Student: The target is a PadR family transcriptional regulator from Geminicoccus harenae: MSIRPGGLSWSVLMAVHKRRGNAYGVTIREEVSAQSRREPSFGAIYTTLQRLEDDGLLTSREGDPTPERGGRAKRLYELTAPGLRALQEASAGLQSQLEGFAVAGGRAG

The starting design is a 68-residue minibinder: SDEEIERLFNMDEEDMIKALQKFSAEEVAEILKRIEPKHGGDLSDHIIDKLKESNPELAEEVEELLNQ

Computed backbone of the complex, before any changes:
């Protein structure tokens, strides 16, 4: 399954990758918000997480409660092998688009 | 209903927190209990923390109901 480079699915997979070991809905939304400078709704995040898991790109499990907060068990997300491949493929496409910026303003110039 | 819960969670966070404050503590607790199996307890904890910023009495009551 392919995903749109730079879209919400891509951003969620990237957030799970960056937060591996501690990727749950709240931290995933924080990471996506930081990357895009827009704040997606919780509904958008959870709908995307469910779709990615249904498609076999993510898996989830119940984790321990957050120590800083106390309270409830969190649902932790991890990339599957297909999820990592989909992320790599979409990121390669995005990298190609962004190299125009980098060449014009940076290293190759 | 599930449709109303979905609409609530598709709001911007600030608007969602304001909308939740219009419900009774029992209603908020029920909403959180309904989403928790699917989305995890981390969302409930986050929402309670945000409610504490604007309505600590509601937040405390909701937290007590969830811990029963």
């Amino acid at each position: 399954m392919s995903i749109r480079p730079g879209g919400l699915s891509w951003s969620v997979l990237m957030a799970v990758h960056k937060r591996r070991g501690n990727a749950y809905g709240v931290t995933i939304r924080e990471e996506v918000s930081a990357q895009s400078r827009r704040e997606p709704s919780f509904g958008a995040i959870y709908t995307t997480l469910q779709r990615l898991e249904d498609d076999g790109l993510l898996t989830s499990r119940e984790g321990d409660p957050t120590p800083e907060r106390g309270g409830r068990a969190k649902r932790l997300y991890e990339l599957t092998a297909p999820g990592l491949r989909a992320l790599q493929e979409a990121s390669a496409g995005l990298q190609s688009q962004l190299e125009g910026f980098a060449v014009a303003g940076g290293r190759a110039g | 209903s599930d449709e109303e819960i979905e609409r609530l969670f598709n709001m911007d966070e600030e608007d969602m927190i304001k909308a939740l404050q219009k419900f009774s503590a029992e209603e908020v607790a029920e909403i959180l209990k309904r989403i928790e199996p699917k989305h995890g307890g981390d969302l409930s904890d986050h929402i309670i923390d945000k409610l504490k910023e604007s309505n600590p009495e509601l937040a405390e009551e909701v937290e007590e109901l969830l811990n029963q």

Where do they meet?

Tutor: The target presents a helical surface bearing Val26, Arg29, Phe42 and Tyr46, and a basic loop running from Arg69 through Arg72 to Lys74. The binder's fourth helix reaches both, with its other helices alongside. All structures and binding outcomes here are computed, not measured.

Student: What does Gly41Met + Asp42Gln + Leu66Ile do to the starting design?

Tutor: Predicted binding is far weaker, with no reliable pose. In helix 4, Gly41 originally hydrogen-bonds to the backbone of target Ala73, and Asp42 to that of Arg75. Larger side chains may not fit there, though Leu66 also changes, beside target Arg72.

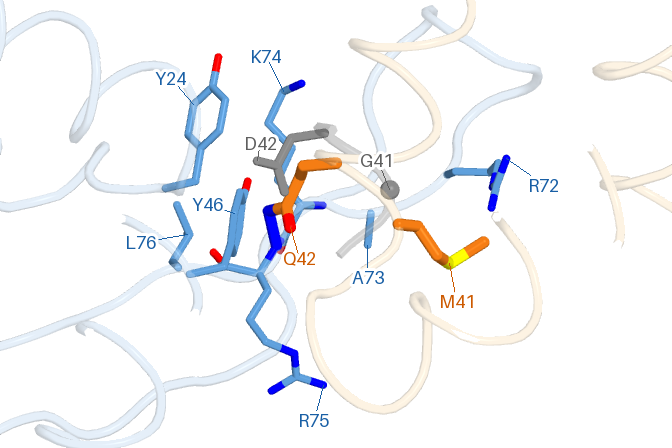
Asp42Gln and Gly41Met near target Ala73, Lys74 and Arg75, with old side chains gray, new ones orange and target residues blue. These views use one predicted model apiece and draw its polar contacts as dashes; some don't hold up in repeat predictions, and the text doesn't count them.

Student: And Glu36Asn + His46Val + Leu66Val?

Tutor: It scores far below the start. Position 36 loses its salt bridge to target Arg72, which Val66 only grazes. In helix 4, histidine spans target Val26 and Phe42, whereas the shorter valine reaches only Val26.

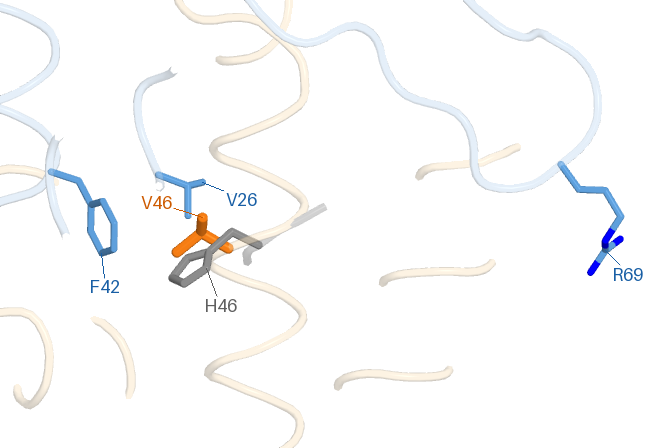
His46Val with target Val26 and Phe42.

Student: What about Phe9Asn + Asp45Lys + Ile48Val?

Tutor: This is a much poorer predicted binder, and its placement is uncertain. Asp45, in helix 4, normally hydrogen-bonds to the backbone of target Arg72. Lysine brings positive charge to an already basic loop, a plausible but unisolated cause.

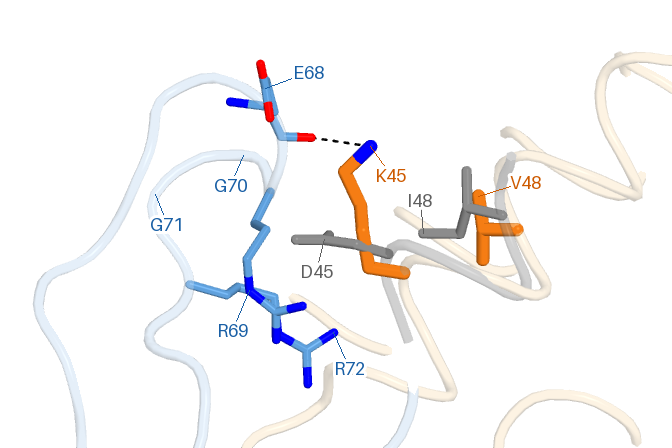
Asp45Lys and Ile48Val by target Arg69 and Arg72.

Student: Asp42Leu + His46Trp + Leu66Asp?

Tutor: Predicted affinity decreases sharply, leaving no trustworthy pose. Leucine's side chain cannot hydrogen-bond to target Arg75 as Asp42 does, and tryptophan may crowd target Val26 and Phe42.

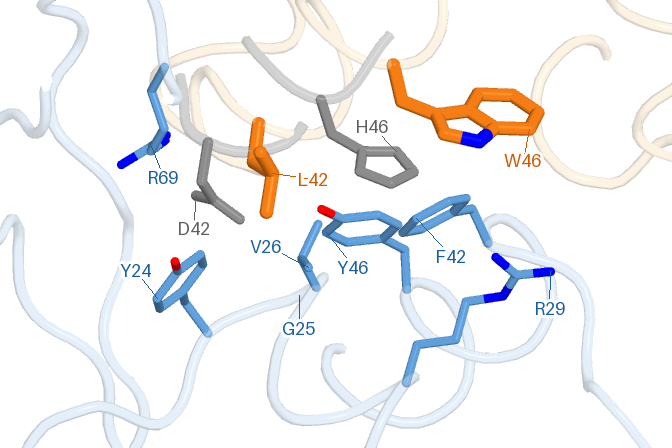
Asp42Leu and His46Trp near target Tyr24, Val26 and Phe42.

Student: How does Phe9Pro + His39Trp + Asp45Phe fare?

Tutor: Predicted binding is much weaker. Pro9 keeps helix 1's backbone bond to target Gly43, and Trp39 still lies against target Tyr46. Phe45 rests on the target's loop arginines but loses aspartate's hydrogen bond, and Gly41's bond to target Ala73 disappears too.

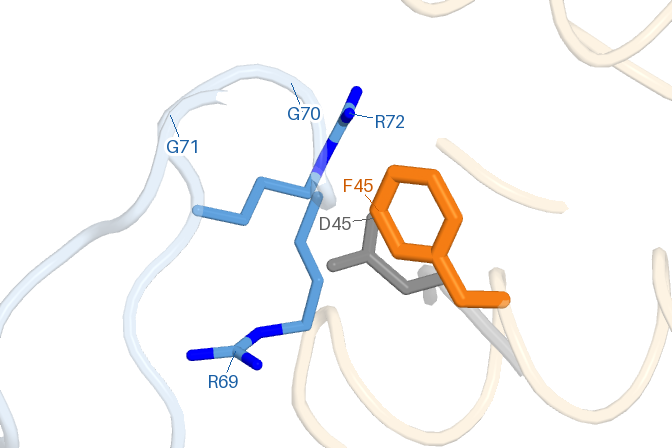
Asp45Phe with target Arg69 and Arg72.

Student: And His39Trp + Asp49Trp + Leu66Glu?

Tutor: Predicted affinity is about unchanged. Trp39, in helix 3, preserves the contact with target Tyr46. Position 49 gives up its salt bridge to target Arg69 while Glu66 gains one to Arg72, so these may offset each other.

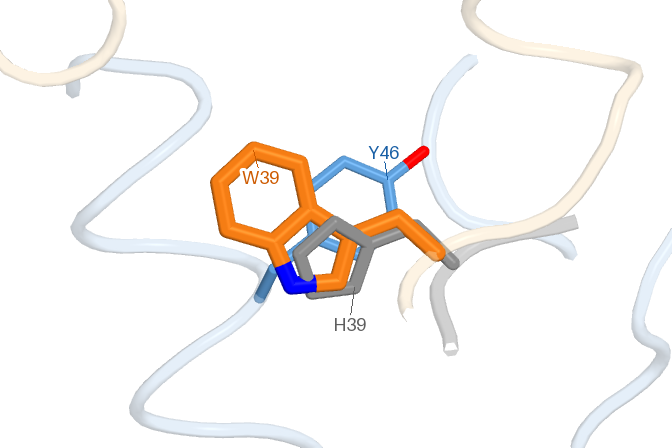
His39Trp against target Tyr46.

Student: What happens with Glu36Gln + Ser44Val + Glu53Lys?

Tutor: Predicted binding is stronger, making this the best design so far. In helix 4, Val44 nestles against target Arg72, which serine only brushed; arginine's aliphatic stem can suit a small hydrophobic neighbor. Gln36 loses its salt bridge to that arginine, but Glu63 forms one, and Asp42 adds a bond to target Gly25's backbone. Lys53 makes no lasting contact. No substitution can take sole credit.

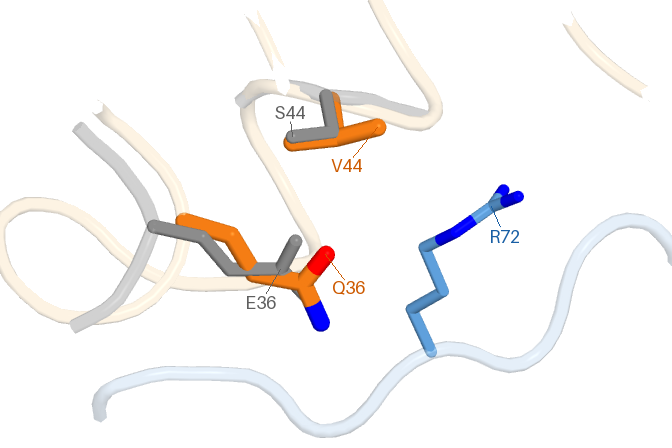
Glu36Gln and Ser44Val around target Arg72.

Student: Keeping those, what of Asp45Tyr + Asp49Glu + Lys52Leu?

Tutor: It scores far below the best design so far and has no dependable pose. Of these helix 4 residues, only Asp45 steadily engages the target beforehand, including a salt bridge with Arg72. Losing that acid is the likeliest explanation.

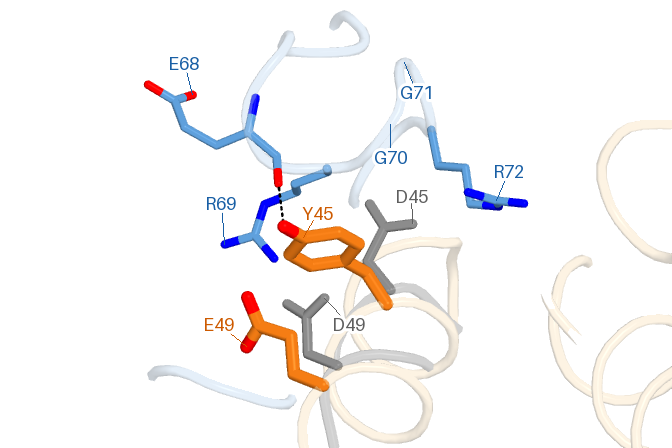
Asp45Tyr and Asp49Glu by target Arg69 and Arg72.

Student: Pro37Asn + Ile48Glu + Asp49Glu?

Tutor: Predicted affinity decreases greatly. Glu48 pairs with target Arg72, but Glu63 stops doing so, so the bridge merely moves. Helix 3 also loses Pro37's light touch on target Arg75, and replacing hydrophobic Ile48 might unsettle the binder's fold.

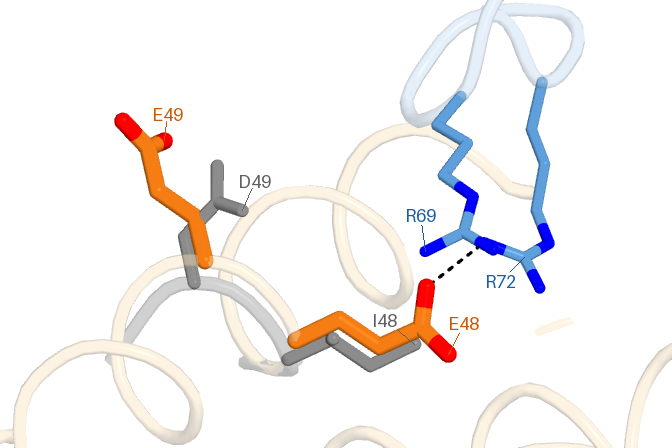
Ile48Glu and Asp49Glu with target Arg69 and Arg72.

Student: What about Glu13Ile + His39Tyr + Lys52Asp?

Tutor: That is a far poorer predicted binder. In helix 2, Ile13 still meets target Phe42 but loses glutamate's salt bridge with Arg29, and Met16 leaves Phe42. Tyr39 keeps its contact, and a new bridge from Asp52 to target Arg69 evidently does not compensate.

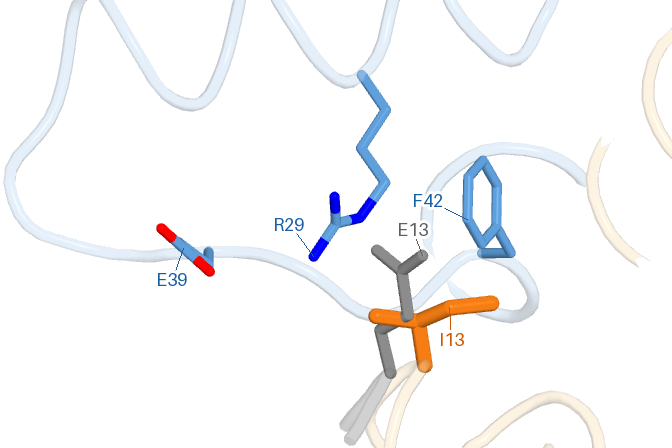
Glu13Ile near target Arg29, Glu39 and Phe42.

Student: And Asp12Pro + His46Tyr + Lys52Ile?

Tutor: Predicted affinity increases, and this becomes the best design so far. The binder's Tyr46 contacts target Val26 and Phe42 just as histidine does, perhaps covering them better with its larger ring. Pro12 could stiffen a binder loop without touching the target, and Ile52 grazes target Arg69. The contacts change too little to establish the cause.

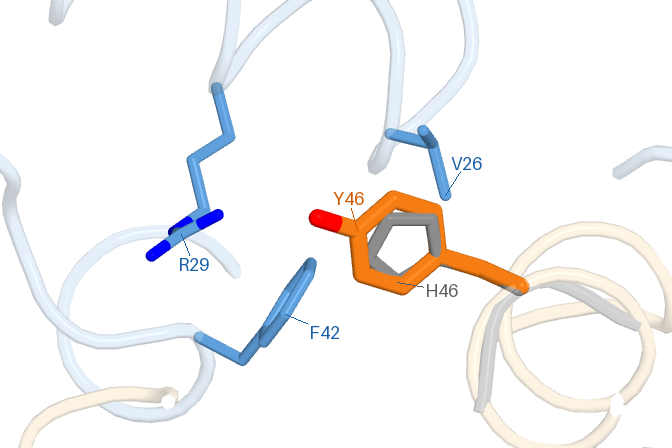
His46Tyr with target Val26, Arg29 and Phe42.

Student: With those carried forward, how is Lys38Arg + Leu43His + Glu63Leu?

Tutor: Predicted binding is far weaker. Arg38 makes only glancing contacts. His43 keeps leucine's partners, target Phe42 and Tyr46, but puts a polar ring in a greasy spot. Leu63 removes helix 5's salt bridge to target Arg72. Either change could matter.

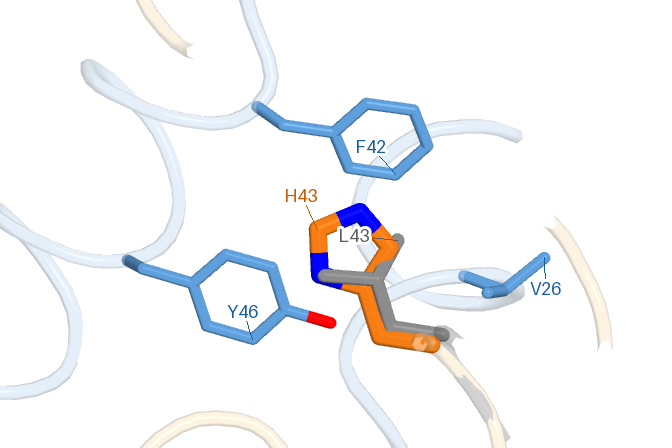
Leu43His by target Phe42 and Tyr46.

Student: Phe9Leu + Met16Arg + Tyr46Val?

Tutor: This design scores far below the best so far. Leu9 retains the backbone bond to target Gly43, and Arg16 still meets target Phe42, though with a charged side chain. Val46 again falls short of that ring, and Glu13 loses target Arg29.

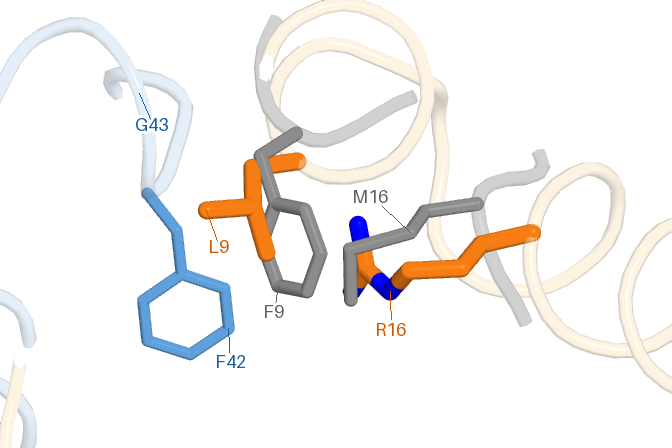
Phe9Leu and Met16Arg near target Phe42 and Gly43.

Student: What does Phe9Tyr + Pro37Thr + Glu63Gln give?

Tutor: A much poorer predicted binder. Tyr9 adds contact with target Gly43, but Thr37 loses touch with Arg75 and neutral Gln63 releases Arg72. Asp42 also loses its bond to target Arg75, suggesting a looser hold around the loop.

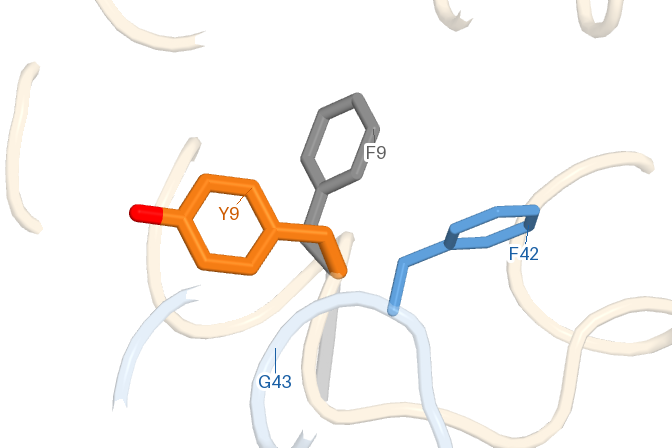
Phe9Tyr beside target Phe42 and Gly43.

Student: And Gly40Ser + Asp42Asn + Asp45Ser?

Tutor: Predicted affinity decreases steeply, and no convincing pose emerges. Both aspartates normally bond to target backbone. The replacements are polar but uncharged, so polarity alone may not suffice, although changing the loop residue Gly40 could also distort the binder.

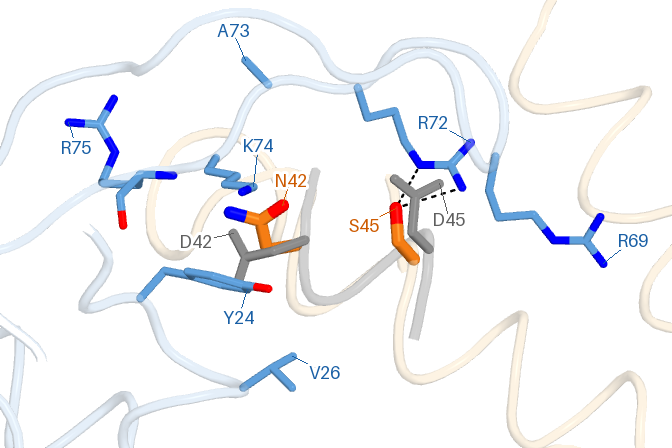
Asp42Asn and Asp45Ser near target Tyr24, Arg72 and Arg75.

Student: How about Asn10Asp + Glu13Asp + Asp49Glu?

Tutor: Predicted binding is weaker. Asp13 keeps the salt bridge to target Arg29 but, being shorter, no longer lies along Arg29 and Phe42. Glu49 loses the bridge that Asp49 makes with target Arg69, while position 10 stays peripheral. Length seems to matter as well as charge.

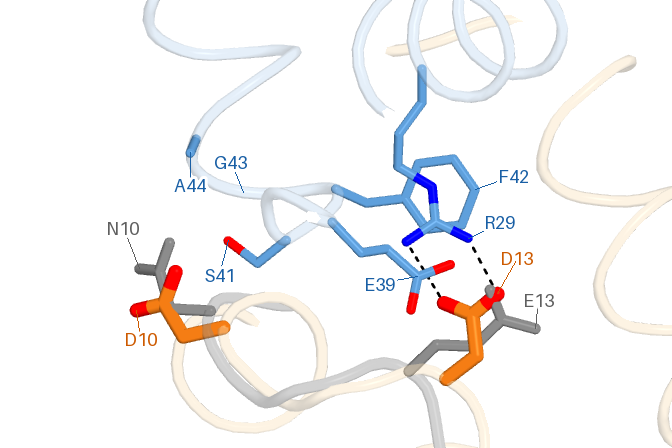
Glu13Asp and Asn10Asp near target Arg29, Ser41 and Phe42.

Student: Met11Arg + Glu13Met + Leu43Pro?

Tutor: It scores far below the best design so far. Position 11 still only skims target Ser41. Met13 preserves the packing but cannot form a salt bridge with target Arg29. Pro43 loses target Phe42 and may strain helix 4.

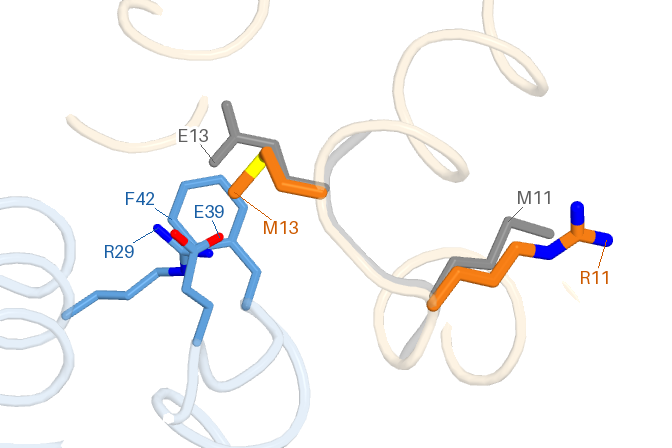
Glu13Met and Met11Arg, with target Arg29, Glu39 and Phe42.

Student: What about Gln36Glu + His39Val + Ile52Lys?

Tutor: Predicted binding is essentially level. Val39 contacts target Tyr46 as histidine does, so a ring seems unnecessary. At target Arg72, Glu63's bridge goes and a hydrogen bond from Asn67 appears. Reverting positions 36 and 52 hints that neither drives the earlier gains.

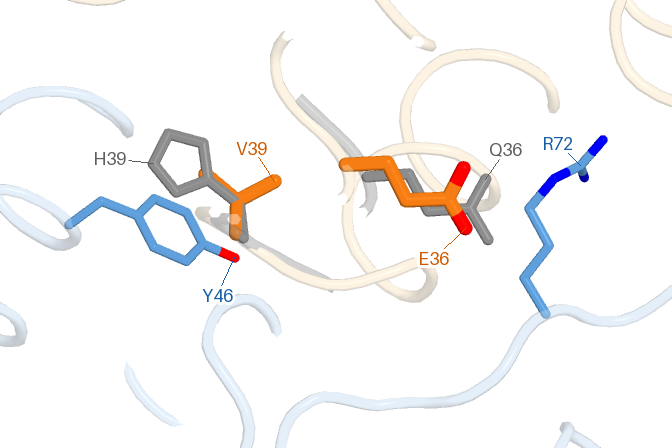
His39Val and Gln36Glu with target Tyr46 and Arg72.

Student: And Met11His + Pro37Glu + Asp42Tyr?

Tutor: Predicted binding is much weaker, without a credible pose. Met11 and Pro37 touch the target only lightly, whereas Asp42 sits against target Tyr24 and Lys74, bonding to the Gly25 and Arg75 backbones. Tyrosine probably cannot fit that niche.

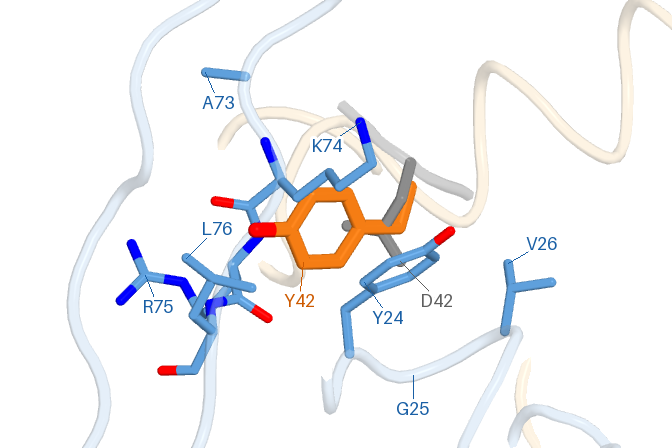
Asp42Tyr laid onto the earlier design's pose, near target Tyr24, Gly25, Lys74 and Arg75.

Student: Which design is best overall?

Tutor: The one carrying Asp12Pro + Glu36Gln + Ser44Val + His46Tyr + Lys52Ile + Glu53Lys. It is a far better predicted binder than the start, with a confidently modelled interface: SDEEIERLFNMPEEDMIKALQKFSAEEVAEILKRIQPKHGGDLVDYIIDKLIKSNPELAEEVEELLNQ

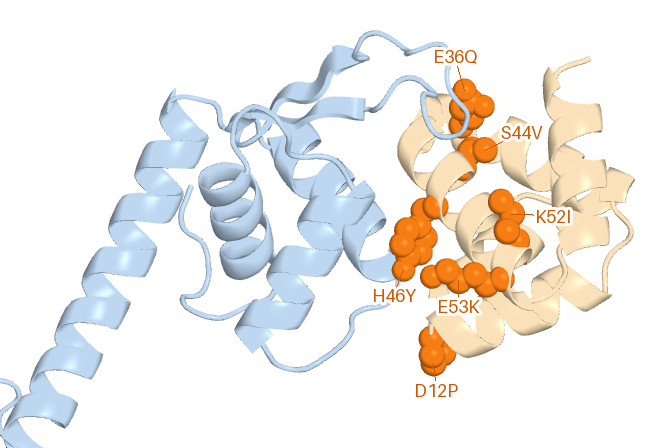
The whole final complex, target pale blue and binder pale orange, with side chains that differ from the start as orange spheres.

Student: So what does this target want from a binder?

Tutor: The predictions favor short acids at binder positions 42 and 45, bonding to target backbone in and around the basic loop, with Gly41 close against target Ala73. Every design replacing either aspartate fares far worse, though always alongside other substitutions.

Around target Phe42, they favor Met16, Leu43 and an aromatic such as tyrosine at binder position 46, plus Glu13, which has both the charge and the length for target Arg29. Val44 and Glu63 flank target Arg72, and Asp49 pairs with Arg69, although these outer salt bridges appear exchangeable. Binder position 39 tolerates histidine, tryptophan or valine.

They disfavor bulky, neutral or positive replacements for the two central aspartates, valine at binder position 46, and histidine or proline at 43. A new salt bridge at the edge does not appear to make up for disturbing the central contacts.